Student: The target is a putative acetyltransferase from Urinicoccus, and the binder is an 82-residue minibinder.
Target sequence: MQDLIIRQARPQDGEKLLAYLKKIGGETDNLSFGEEGLPLSIQEEETYIQSMADQAGALIYLAFNQQDLVASVSLNPLPGRMGHRAEISLSILKDYWGQGLGSLLLEKALAYARNQGLEFIDLDVATDNTRALRLYEKFAFKKIARLEDYFKIQGNYKDFYRMTLDLRSK
Starting binder: MPFPNSKEAIRYYRRELKKFRRDIALIKLTPEEVKEEFMRLKKEIKEAIAEIKDPEDKKIMKELLGLALRIYEAFAMGHGSN

Computed backbone of the complex, before any changes:
């Protein structure tokens, strides 16, 4: 594995995170946005990061190669009666695939989730994203639904699996 | 501000954000509709923040802006693993 630094996001990472989202959005059809990124200012992204830091059970871990942001994992607890659950998101720049970084980030996020008392971790993943599916299945995530025709990109439909991990046992 | 007072604005946007999050979770919105609704909520909440004079109510409305941002970013990133 390269000499990467993994840490929680800070509000001052907002500009780098927005730039990262444009790059990751341009690398894949697996996200709801493309190379344009998100319609947010640097200040709005800083507000988002601060809001995540203030929310119990929420998390953003960022991976840096020196000063370059190359991967991200986040946890978002669900509200109310679903507060024992969180959604997880993981993205890695294509140049950093195949180095164990996805496993490392997922391990760190799940350790944090267990420490916070979260009981279930949910995600959606494109059905043709074989690399991500193998990763999640290695961590014992199970497919619980197929979301047919969930994205429409330039006239082409894309299916997703919804997967879940039960943290309570074993 | 189209509300009688800042507390009514807070109540309205709490309800709107709860509905927004629920509609996303129930797959009632296309990705484009999620983006459009987010942009509307962001604009309206920022305008409310600018008009509210009560410091506590202004702080609460800023927290609601943070929530809107978290909901949207979670959606935007929550369907991808690359």

Tutor: All the structures and outcomes we discuss are computed; no assay stands behind any of them.

Student: Start with A76H, on the binder's third helix. Does this variant weaken or strengthen the association with the target?

Tutor: Weakens it, and by a large margin in the predictions. In the template, Ala76 packs against the target's Phe33 and Leu38, while its backbone hydrogen-bonds to Ser32. His76 keeps all that and adds a side-chain hydrogen bond to Ser32. However, backbone hydrogen bonds from Gly78, Ser81 and Asn82 of the binder disappear. Perhaps the bulkier side chain disturbs the neighbouring loop. The starting design remains the template.

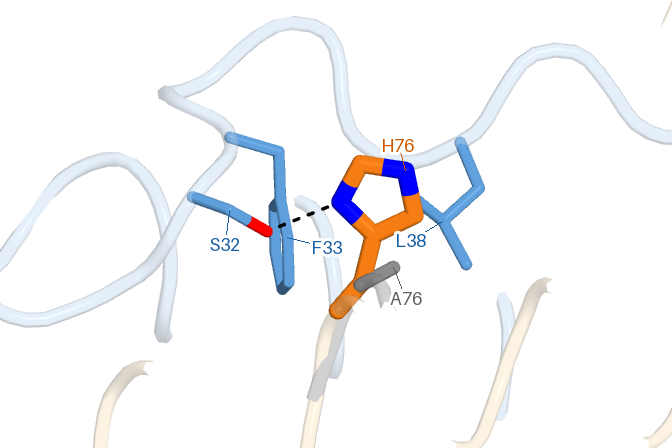
Close-up of A76H, with the old side chain in gray, the new one in orange and the target's Ser32, Phe33 and Leu38 in blue. The close-ups each come from a single predicted structure, whose polar contacts are dashed; only those that persist from model to model count as bonds in the text.

Student: Next is H79Y, in the loop after helix 3. Is it predicted to be an improvement on the template?

Tutor: Yes, a predicted improvement. His79 packs against the target's Asp124, Tyr150 and Phe151 and hydrogen-bonds to Tyr150. Tyr79 keeps those contacts and also reaches Phe160. The wider aromatic contact may help, though backbone hydrogen bonds from Gly78 and Ser81 are lost, so the contacts don't settle it. Tyr79 is carried forward.

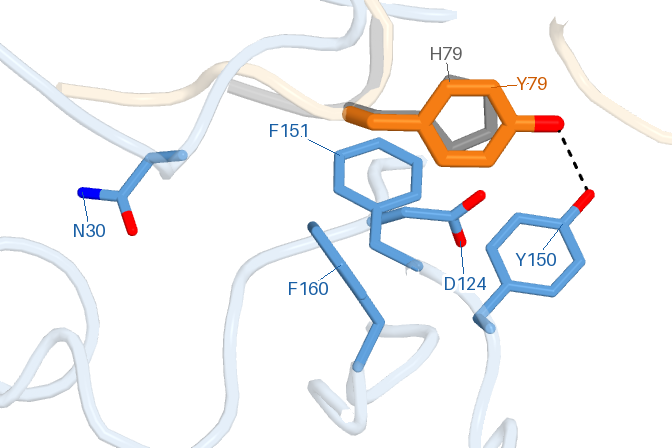
Close-up of H79Y, showing the target's Asn30, Asp124, Tyr150, Phe151 and Phe160.

Student: Now E73A, on helix 3. How does predicted affinity change?

Tutor: Predicted affinity holds steady. Glu73 packs against the target's Leu38, Leu40 and Tyr48, but its negative charge lies close to that of Glu45. Ala73 touches only Tyr48. Losing that packing may be offset by removing the like charges. The template keeps Glu73.

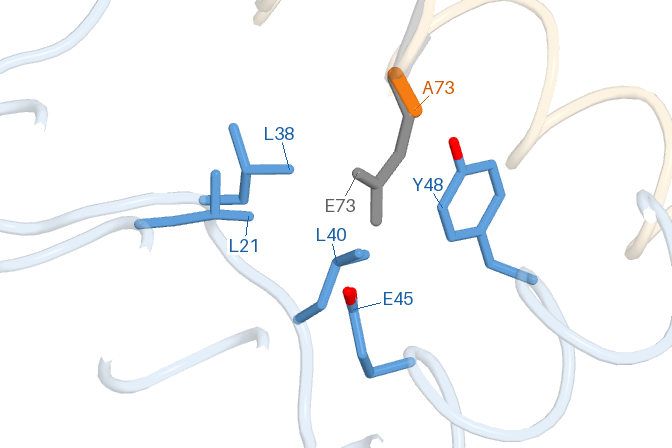
Close-up of E73A, showing the target's Leu21, Leu38, Leu40, Glu45 and Tyr48.

Student: Take E73H + Y79G together. Would this variant outcompete the template for the target?

Tutor: Yes, plausibly it would; the prediction favors it. His73 packs on the target's Leu38 and Tyr48 and hydrogen-bonds to Glu45, where Glu73 had only a like charge nearby. Gly79 gives up every aromatic contact Tyr79 made, and its backbone instead pairs with that of Asp124. Swapping repulsion for a hydrogen bond may contribute, but the two edits aren't separated. Aromatic contact at 79 is evidently not essential. Both edits join the template.

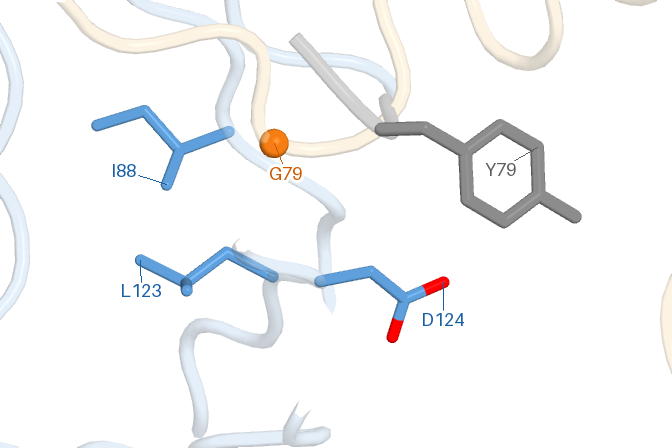
Close-up of Y79G, showing the target's Ile88, Leu123 and Asp124.

Student: What's K46M + A76L likely to do to binding? One edit is on helix 2, the other on helix 3.

Tutor: Likely diminish it, according to the prediction. Lys46 forms a salt bridge with the target's Glu44, and Met46 hardly meets that residue. Leu76 keeps Ala76's contacts with Ser32 and Phe33 and adds Leu38. Elsewhere, Pro31 loses Phe151 and Met77 loses Leu21. The missing charge pair is a reasonable suspect, but the blame can't be divided. The template stands.

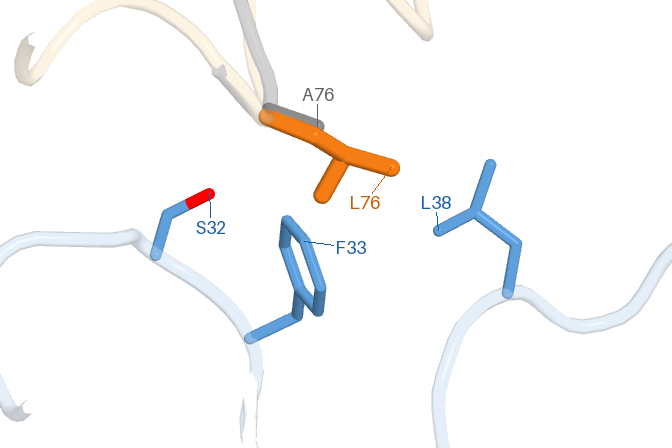
Close-up of A76L, showing the target's Ser32, Phe33 and Leu38.

Student: Is the M77V variant, near the end of helix 3, a stronger binder?

Tutor: No, it is predicted to bind about as well. Met77 packs against the target's Leu21, Leu31 and Phe33, whereas the shorter Val77 keeps only Phe33. The contacts don't explain why that loss costs so little. Met77 stays in the template.

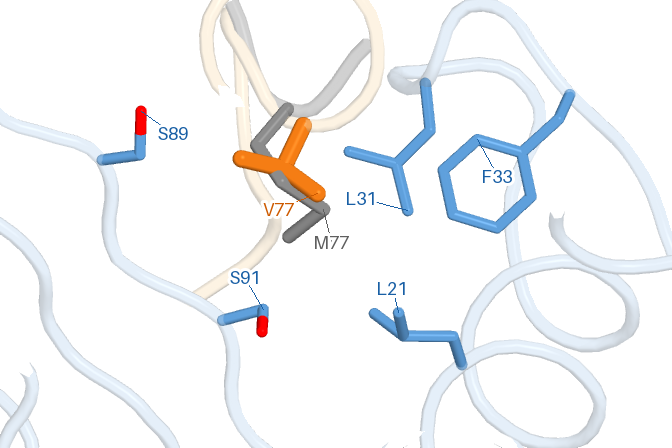
Close-up of M77V, showing the target's Leu21, Leu31, Phe33, Ser89 and Ser91.

Student: Does K42Y + H73M weaken or strengthen the association?

Tutor: Weakens it, with a large predicted drop. On helix 2, Lys42 forms a salt bridge with the target's Glu44 and its side chain hydrogen-bonds to the backbone of Pro39. Tyr42 retains only packing on Glu44. Met73 still packs on Leu38 and Tyr48 but loses His73's hydrogen bond to Glu45. Lys46's salt bridge goes too. Losing polar partners beside acidic residues probably hurts, though neither edit can be singled out. The template is unchanged.

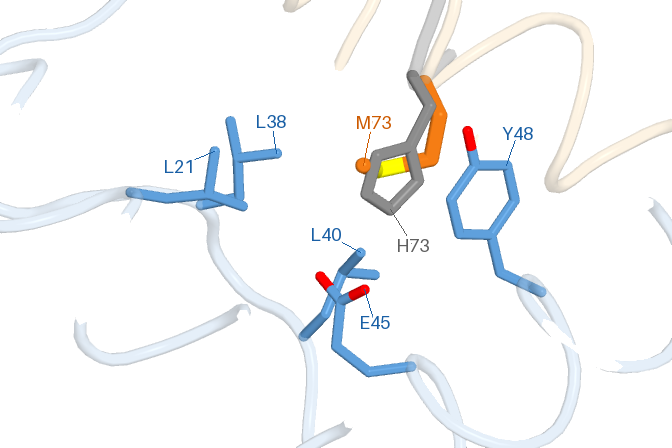
Close-up of H73M, showing the target's Leu21, Leu38, Leu40, Glu45 and Tyr48.

Student: And F75I + N82T, at helix 3 and the last residue: is an improvement predicted?

Tutor: No, roughly equal. Phe75 packs on the target's Ser32, and Ile75 makes only slight contact there. Asn82 packs on Thr28 and Trp97 and hydrogen-bonds to both, through its backbone in Trp97's case. Thr82 exchanges all this for packing on Leu90. The contacts alone would suggest a loss, so they don't account for the result. The template is kept.

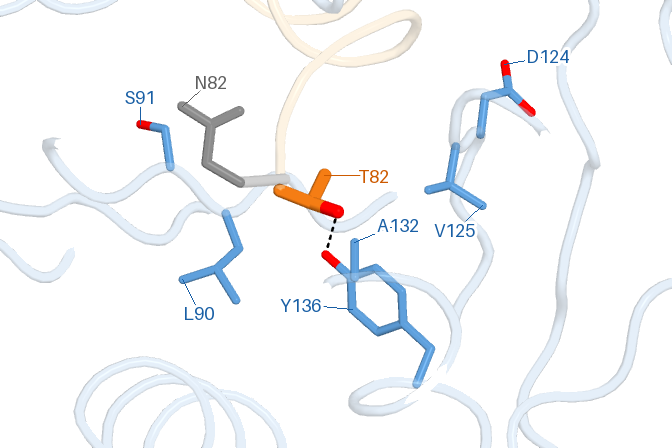
Close-up of N82T, showing the target's Leu90, Ser91, Asp124, Val125, Ala132 and Tyr136.

Student: Describe the change in predicted affinity from F38W + M77F, on helices 2 and 3.

Tutor: Predicted affinity falls, and far. Trp38 still packs on the target's Leu40, as Phe38 does. Phe77 keeps Leu21 and Leu31, loses Phe33 and gains Ser89. Leu69 drops its contact with Leu40, and Gly79 its backbone pairing with Asp124. The added aromatic bulk may fit poorly, but the pair doesn't show at which position. Neither edit is adopted.

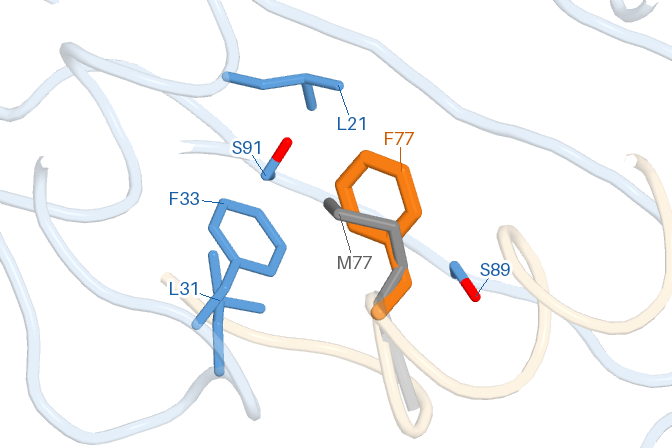
Close-up of M77F, showing the target's Leu21, Leu31, Phe33, Ser89 and Ser91.

Student: Would L69V + N82K outcompete the template?

Tutor: Plausibly it would lose, and the predicted gap is large. Leu69, on helix 3, packs on the target's Leu40, Thr47 and Tyr48; the smaller Val69 loses Thr47. Lys82 leaves Thr28 and Trp97 for Ile24, Ser91 and Ile92. Gly66's backbone hydrogen bond to Ser51 also vanishes. A charged lysine against two isoleucines could be costly, yet Val69 may share the blame. The template holds.

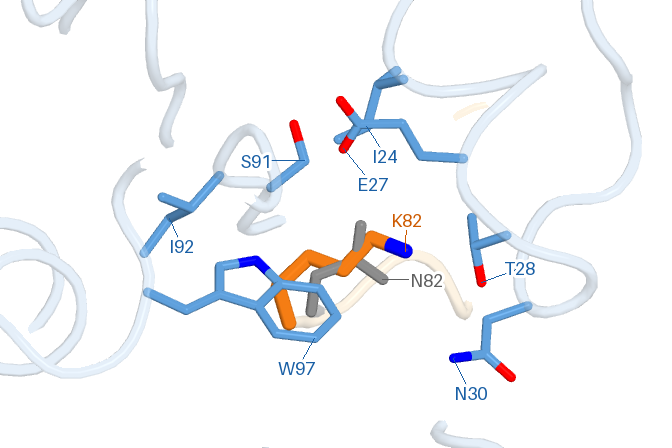
Close-up of N82K, showing the target's Ile24, Glu27, Thr28, Asn30, Ser91, Ile92 and Trp97.

Student: What's F38Y + Y72W likely to do to binding?

Tutor: Likely diminish it, again by a large predicted margin. Tyr38 has only marginal contact with the target's Pro39 and Leu40, while Trp72 keeps Tyr72's packing on Pro39 and adds Leu38. Ile27, Lys35 and Leu69 each lose a target contact. Tyrosine's polar hydroxyl may suit the greasy surface near Leu40 poorly, but the edits remain entangled. The template stays put.

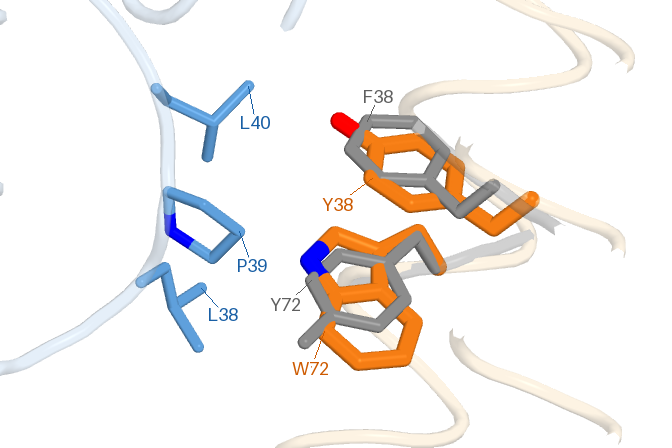
Close-up of F38Y and Y72W, showing the target's Leu38, Pro39 and Leu40.

Student: Then Y72G alone. Is it a stronger binder?

Tutor: No, it's predicted to be a weaker binder. Tyr72 packs on the target's Pro39; Gly72 has no lasting contact, and Lys35 loses Pro39 as well. New backbone hydrogen bonds from Ala25, Gly78 and Gly79 don't make up for it. With a single edit, the loss of the aromatic side chain is the likely cause. Tyr72 remains.

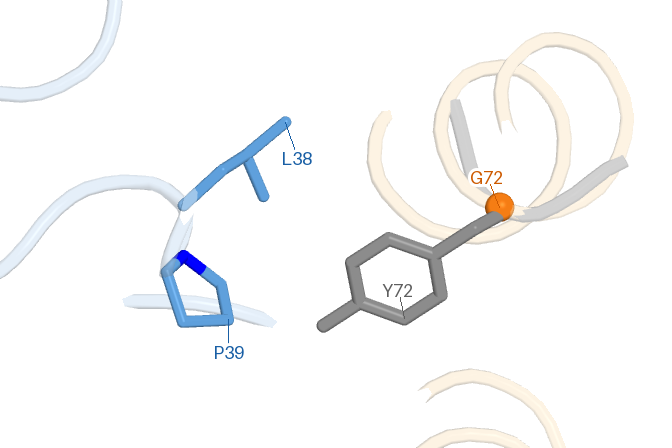
Close-up of Y72G, showing the target's Leu38 and Pro39.

Student: Does N82S weaken or strengthen the association?

Tutor: It does neither, by prediction. Ser82 gives up Asn82's contacts with the target's Thr28 and Trp97 and packs on Leu90, much as Thr82 does. Those asparagine contacts may therefore contribute little. Asn82 stays.

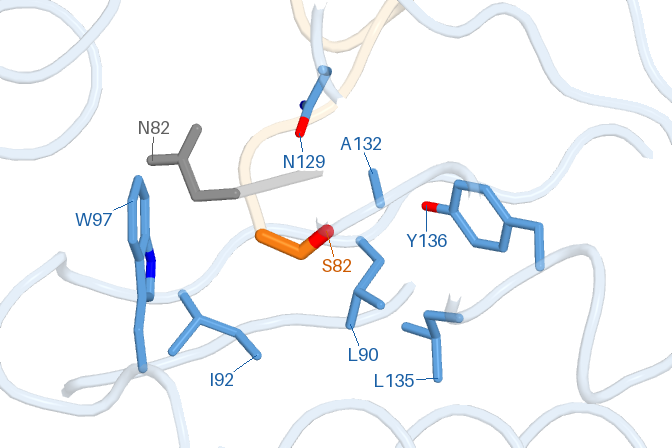
Close-up of N82S, showing the target's Leu90, Ile92, Trp97, Asn129, Ala132, Leu135 and Tyr136.

Student: Is P31F, on helix 2, predicted to improve on the template?

Tutor: No, roughly equal. Pro31 packs on the target's Phe151, and Phe31 keeps that contact while adding Ser32. The extra contact brings no predicted gain, and the contacts don't say why. Pro31 is retained.

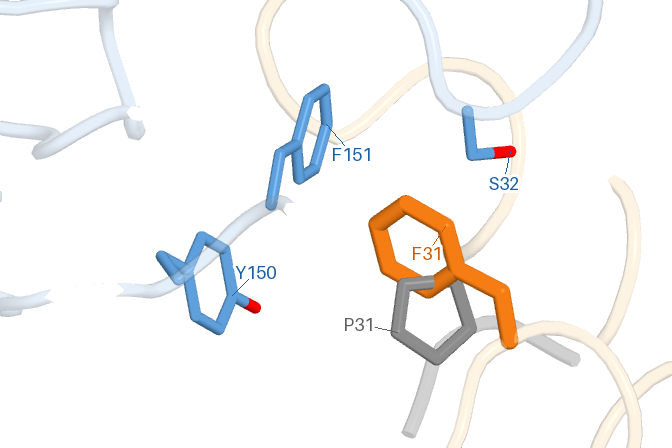
Close-up of P31F, showing the target's Ser32, Tyr150 and Phe151.

Student: How does G79A change predicted affinity?

Tutor: Predicted affinity holds steady. Gly79's backbone pairing with the target's Asp124 gives way to Ala79 packing on Phe151. One modest contact may simply replace another. Gly79 stays.

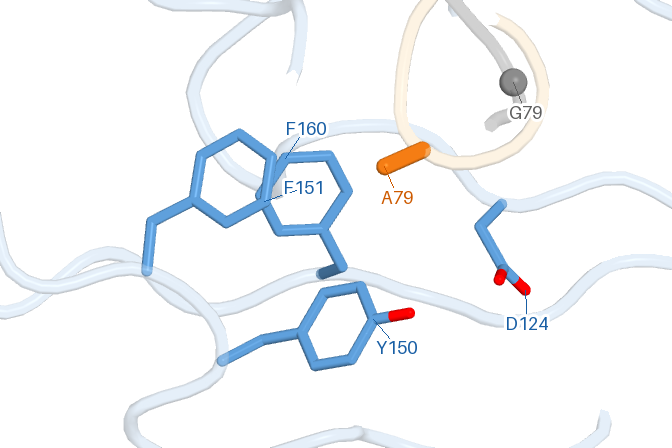
Close-up of G79A, showing the target's Asp124, Tyr150, Phe151 and Phe160.

Student: Which design finishes best, and how does it differ from the start?

Tutor: The variant carrying His73 and Gly79, its only two changes. It is predicted to bind far better than the starting design.
Final binder: MPFPNSKEAIRYYRRELKKFRRDIALIKLTPEEVKEEFMRLKKEIKEAIAEIKDPEDKKIMKELLGLALRIYHAFAMGGGSN

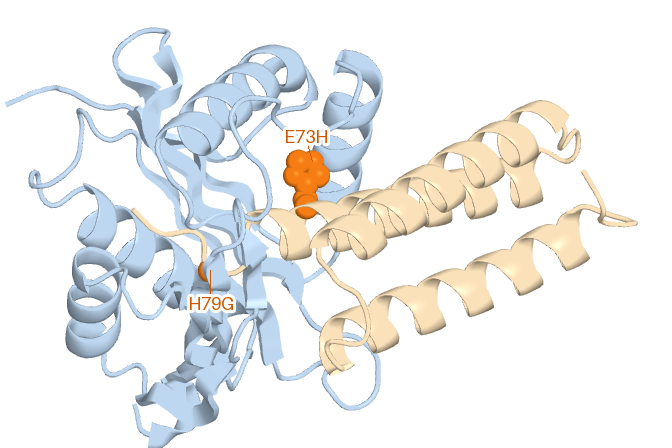
The whole final complex, with the target in pale blue, the binder in pale orange and the side chains that differ from the start as orange spheres.

Student: So what does this target want from a binder?

Tutor: The predictions favor an aromatic residue at 72, where tyrosine packs on the target's Pro39 and glycine costs affinity. They favor a small residue at 76: histidine does badly there, while leucine was tested only alongside K46M. At 73, beside Glu45, histidine looks suitable and alanine was tolerated in an earlier template; a negative charge there gains nothing evident. Lysines at 42 and 46 suit acidic Glu44, and replacing either is risky, though each was only changed with a partner. The same doubt covers Phe38 and Leu69, greasy contacts near Leu40 that are best left alone.

Other positions are more forgiving. Glycine or alanine serves at 79, valine can replace Met77, and phenylalanine can replace Pro31. At 82, small polar serine is accepted, but lysine is best avoided, since it appears only in a much weaker pair. Above all, counting contacts is not enough: His76 gains one and still falls far behind.